The target is a type II toxin-antitoxin system prevent-host-death family antitoxin from Planctomycetia, possibly one domain of it.

Target sequence: MQPPGQRGFRVKPIAPSDWVVYRKRKHSSAPGPRATNVSAAPRGETYSYAVDKYWVVKEILDDQRAVLITRTGKEHTVSLADPNLRRASWWERLTKKGRFRETQALLRDS

Starting minibinder sequence: SEEMERLVRELMRLERANPRARRRQDSLVARAEAEIQAQGVPRRDFSLADYAEILRRMIERFAEQAEPDEEPILERLRKILPVVEAEAQ

All structures and binding outcomes here come from computation, and none from experiment.

The first design makes the replacements L48Q+Y51L in binder helix 3. L48 only grazes target L94 and K97, while Y51 lies against target W90, R93, L94 and K97. The pair is predicted to impair binding severely, so the starting design remains the incumbent, the best so far. The variant cannot be placed on the target with confidence. Losing the broad tyrosine ring is a plausible cause, though the glutamine may contribute.

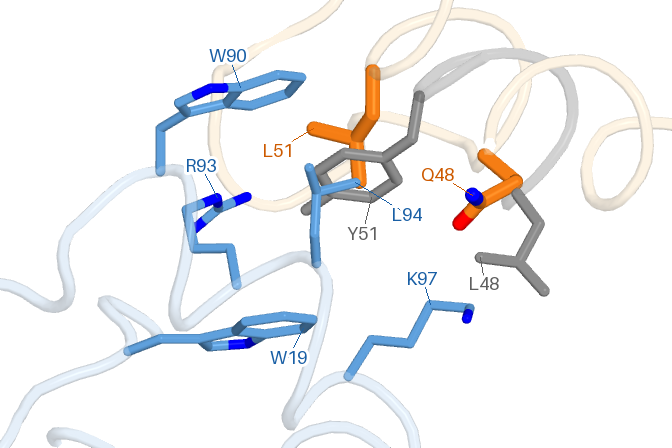
Binder L48Q+Y51L near target W90, R93, L94 and K97, with old side chains gray, new ones orange and target residues blue. Dashes in these pictures mark polar contacts in a single prediction; the description keeps to bonds found in a majority of the models.

E5Y+E33D changes two binder glutamates. E5, in helix 1, touches target T95 and forms a salt bridge with K96. E33, in helix 2, rests on and hydrogen-bonds to target W90 and pairs with R93. This design is far inferior by the score, and no reliable pose emerges. Tyrosine removes one charge and aspartate shortens the reach of the other, so either salt bridge could be at stake.

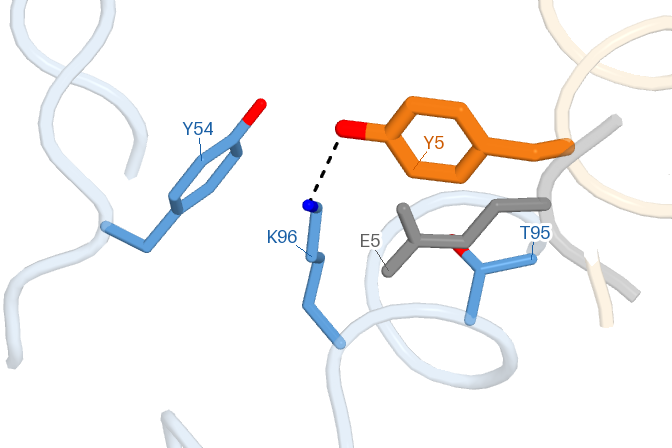
Binder E5Y with target Y54, T95 and K96.

R43T replaces a binder loop arginine that leans on target R93, close to the like charges of both R87 and R93. Predicted binding is about the same, and the incumbent stays. Threonine hardly reaches target R93, so relief from repulsion may be offset by lost packing.

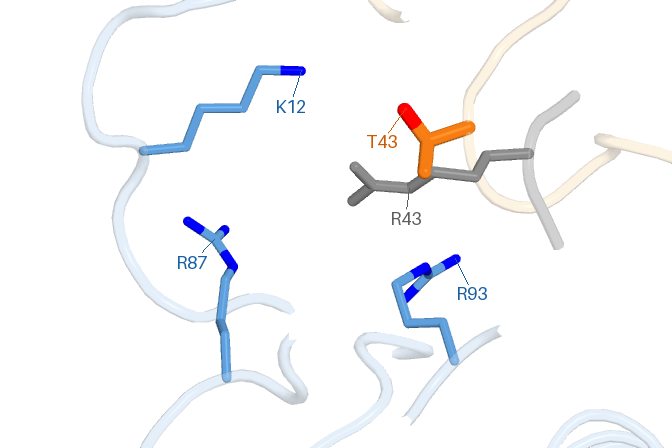
Binder R43T beside target K12, R87 and R93.

In M12R+V29L, the helix 1 methionine being replaced contacts target W91, and the helix 2 valine contacts target W90. The design is predicted to stabilize the complex and becomes the incumbent, carrying both replacements forward. Binder R12 still lies against target W91, and L29 spans both tryptophans, although the backbone hydrogen bond from binder F46 to target R101 disappears. The longer leucine may fill the space better, but neither replacement is tested alone.

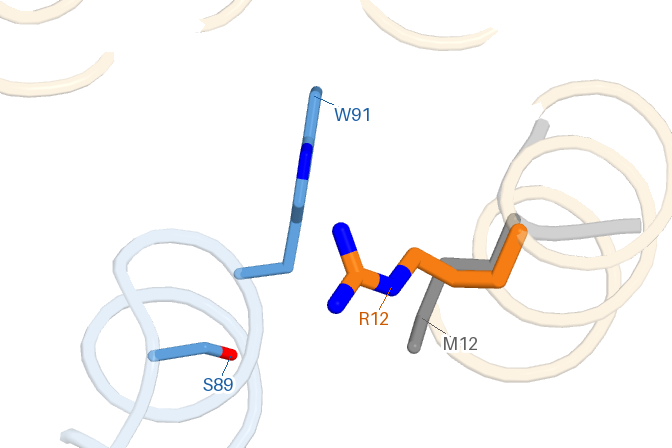
Binder M12R next to target S89 and W91.

Next comes E33H+Y51K. In the incumbent, E33 only brushes target W90, while Y51 still meets target W90, R93, L94 and K97. The result is far inferior by the score. Binder H33 hydrogen-bonds to target W90, but K51 keeps only target W90 and L94, and binder R43 leaves target R93. A flexible, positive lysine is probably a poor substitute for a ring beside the target's R93 and K97, though the histidine's share is unknown.

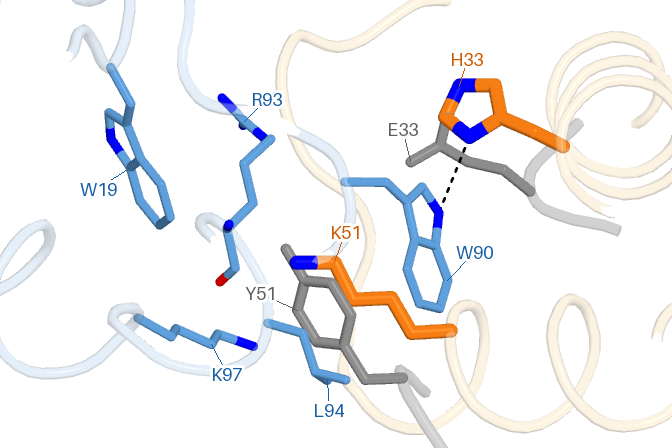
Binder E33H+Y51K among target W90, R93, L94 and K97.

V8A+S47G trims a helix 1 valine that sits against target W91 and T95, and a loop serine that skims target K97. The pair is predicted to destabilize the complex greatly. The binder takes a different pose, with A8 on target L94 and G47 making no lasting contact. Less nonpolar bulk, a more flexible loop, or both could be responsible.

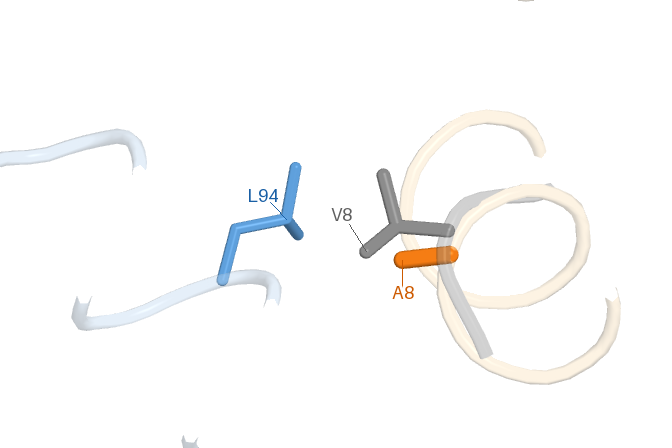
Binder V8A by target L94, with the old binder laid onto the new pose.

L48R changes the helix 3 leucine that, in the incumbent, rests against target K97. It is predicted to impair binding sharply. The arginine scarcely meets that lysine, and the pose shifts. Leucine can lie along the hydrocarbon part of a lysine, whereas a positive side chain is probably repelled by its tip.

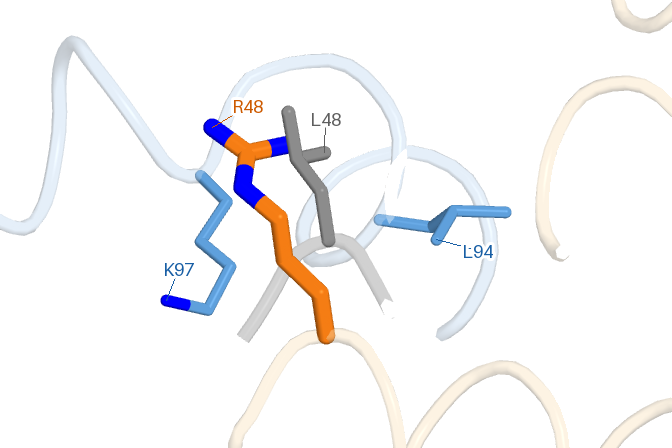
Binder L48R with target L94 and K97.

Y51F removes only the hydroxyl from the binder tyrosine that contacts target W90, R93, L94 and K97. By the score, this design is far inferior. The pose shifts, leaving F51 on target W90 and W91, while binder M4 loses target T95 and binder E5 loses its bridge to target K96. An aromatic ring alone is evidently insufficient. The hydroxyl may suit the polar surroundings, but no hydrogen bond to the target explains its importance.

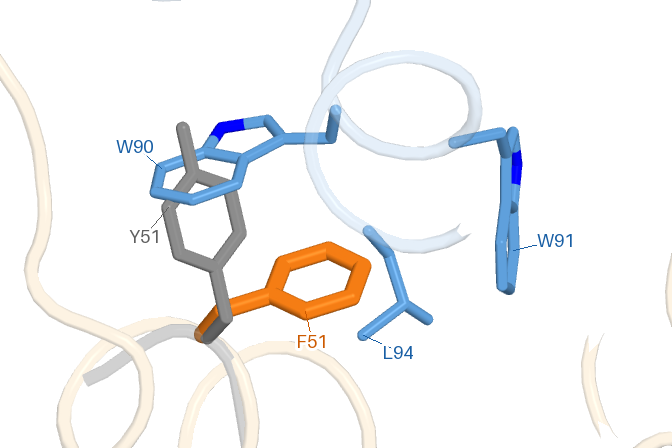
Binder Y51F near target W90, W91 and L94, with the old binder overlaid on the new pose.

M58H alters a helix 3 methionine at the fringe of target W91. The design is level with the incumbent by the score and is not kept. Histidine makes no steady contact with the target. Elsewhere, binder L55 loses target W91 and binder R44 gains target W19, changes that may be minor or may cancel.

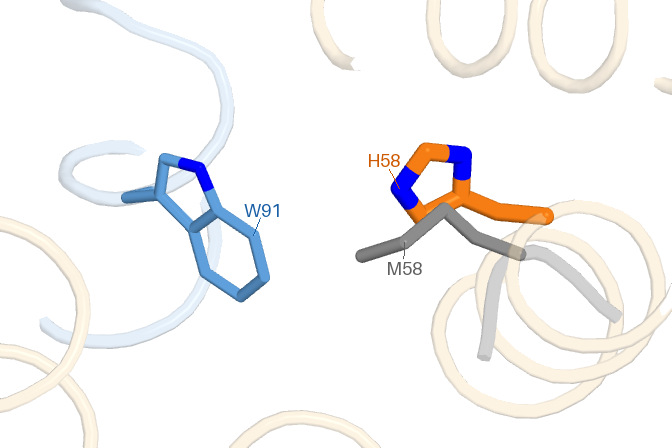
Binder M58H and target W91.

M4Y+I54M replaces a helix 1 methionine lying on target L94 and T95, and a helix 3 isoleucine lying on target W90. The prediction is a strongly destabilized complex. Without a trustworthy pose, the contacts offer no explanation. A bulky ring at one position or a more flexible chain at the other might spoil the fit.

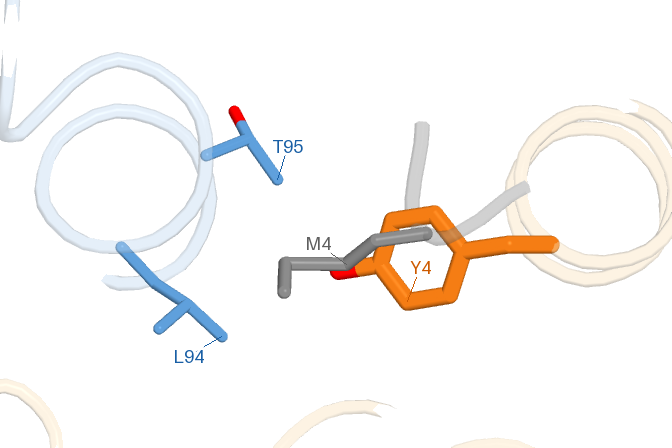
Binder M4Y by target L94 and T95, with the variant laid onto the earlier pose.

R43Y returns to the binder loop arginine, which presses against target R93 despite their like charges. It is predicted to improve binding, and this design becomes the incumbent. Y43 keeps the contact with target R93, adds one with W19 and hydrogen-bonds to the W19 backbone. Binder R44 also settles against target W19. Since threonine removes the charge without benefit, the gain probably depends on these added contacts.

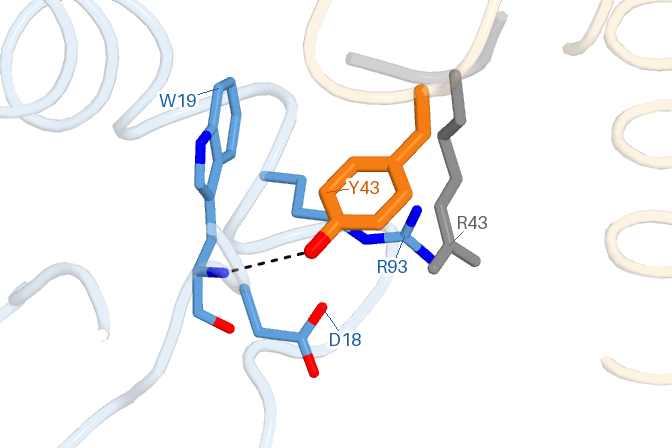
Binder R43Y with target D18, W19 and R93.

M58A shortens the helix 3 methionine, still only in glancing contact with target W91. Predicted binding is essentially unchanged, and the incumbent stands. Alanine has no persistent target contact. Together with the histidine result, this suggests that position 58 contributes little to the interface.

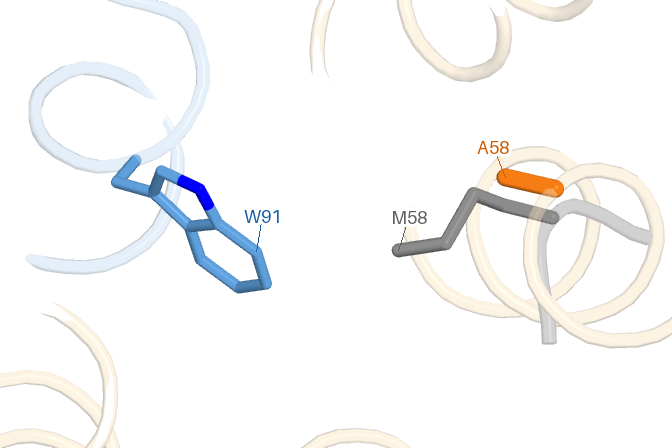
Binder M58A and target W91.

D45E lengthens a binder loop aspartate that forms a salt bridge with target R108. The complex is predicted to be about as stable as before, so D45 stays. Glutamate pairs with target R101 instead, apparently trading one salt bridge for another of similar worth.

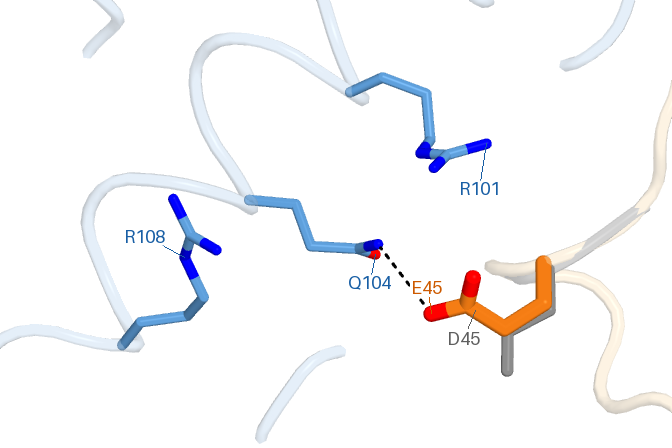
Binder D45E near target R101, Q104 and R108.

E33F+Y43W replaces the glutamate now paired with target R93, and the tyrosine that touches target W19 and R93 and bonds to the W19 backbone. The design is inferior by the score. Binder W43 keeps both packing partners but lacks the hydrogen bond, and F33 only skims target W90 and R93. Backbone hydrogen bonds rearrange along the binder loop, and binder L29 loses target W91. The missing polar contacts at either replaced position may account for the decline.

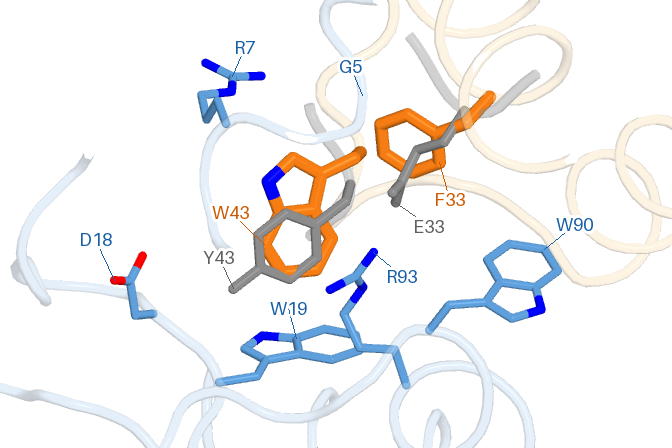
Binder E33F+Y43W among target D18, W19, W90 and R93.

E15Q neutralizes a helix 1 glutamate that lightly touches target W91. The design roughly ties with the incumbent by the score and is set aside. Glutamine makes the same faint contact, and binder M58 now rests on target W91. The charge at position 15 seems to matter little.

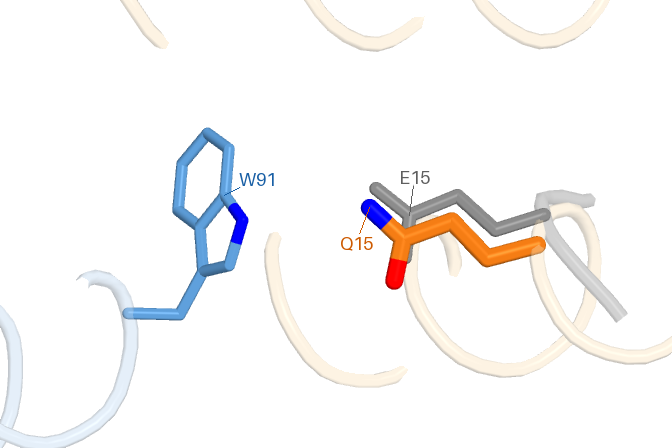
Binder E15Q beside target W91.

V8F+Y51D changes the valine against target W91 and T95, and the tyrosine against target W90, R93, L94 and K97. It is predicted to impair binding greatly. The binder sits differently, with F8 on target L94 and T95, and D51 on target S89. Aspartate probably cannot cover the tyrosine's surface, despite the positive charges nearby, and phenylalanine may be too large for the valine's place.

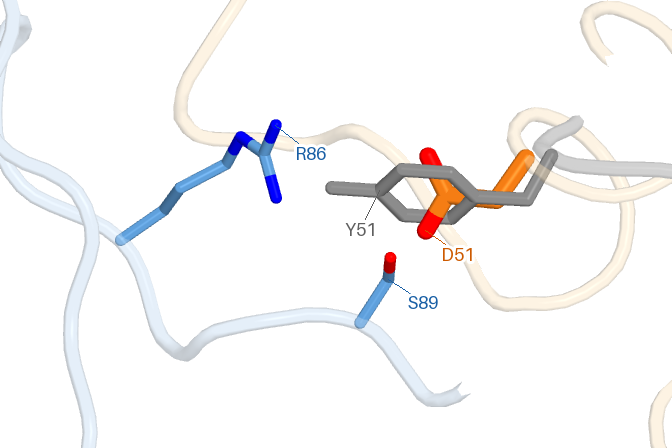
Binder Y51D near target R86 and S89, with the old binder superposed on the new pose.

V8A+Y43M replaces that same valine on target W91 and T95, along with the loop tyrosine that engages target W19 and R93. The design is far inferior by the score. Binder A8 has no steady contact, and M43 retains only target R93. Binder R12 and L29 both lose target W91, and binder R44 loses its bridge to target D18, although binder E33 regains its hold on target W90. Two parts of the interface appear to loosen together, and their effects cannot be separated.

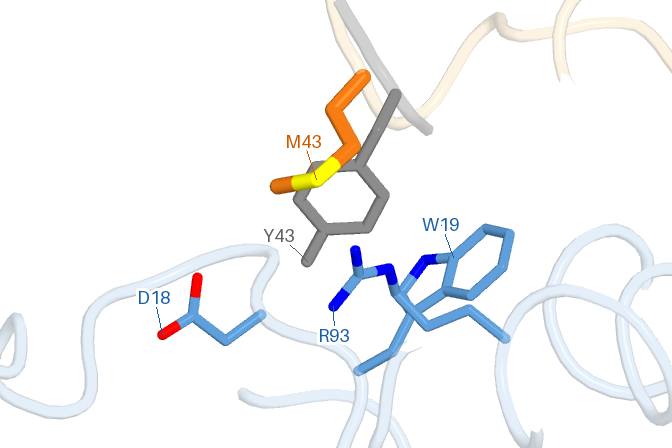
Binder Y43M with target D18, W19 and R93.

The best design overall is M12R+V29L+R43Y, which is far superior to the start by the score and has a confidently predicted interface.

Final sequence: SEEMERLVRELRRLERANPRARRRQDSLLARAEAEIQAQGVPYRDFSLADYAEILRRMIERFAEQAEPDEEPILERLRKILPVVEAEAQ

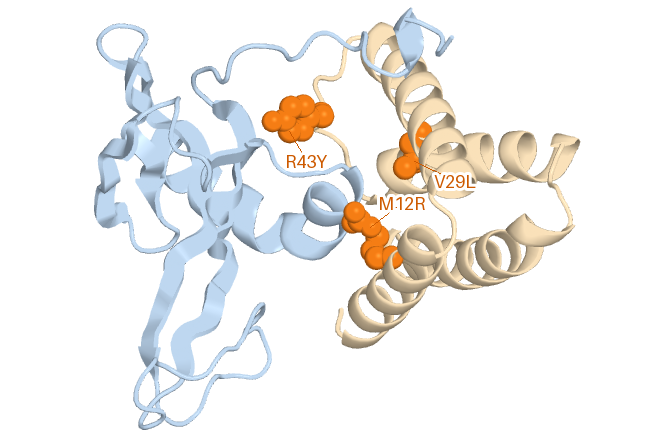
The final complex, with the target pale blue, the binder pale orange and the side chains of M12R+V29L+R43Y as orange spheres.

The predictions favor a close, largely nonpolar fit around target W90, W91, L94 and T95. Binder M4, V8, L11, L29, I54, L55, L77, I80 and V84 supply it, with R12 also lying against target W91. They also favor two binder tyrosines. Y51 spans target W90, R93, L94 and K97, where even phenylalanine is no substitute, and Y43 combines packing with a hydrogen bond to the target's W19 backbone. Around this core, acidic binder residues E5, E33 and D45 meet target K96, R93 and R108 respectively, and binder R44 meets target D18.

Binder positions 15, 45 and 58 tolerate the replacements tried. The predictions argue most directly against replacing Y51 or putting arginine at position 48, beside target K97. Resizing V8, or changing M4, E5, E33 or I54, also looks risky, though that evidence comes only from paired replacements.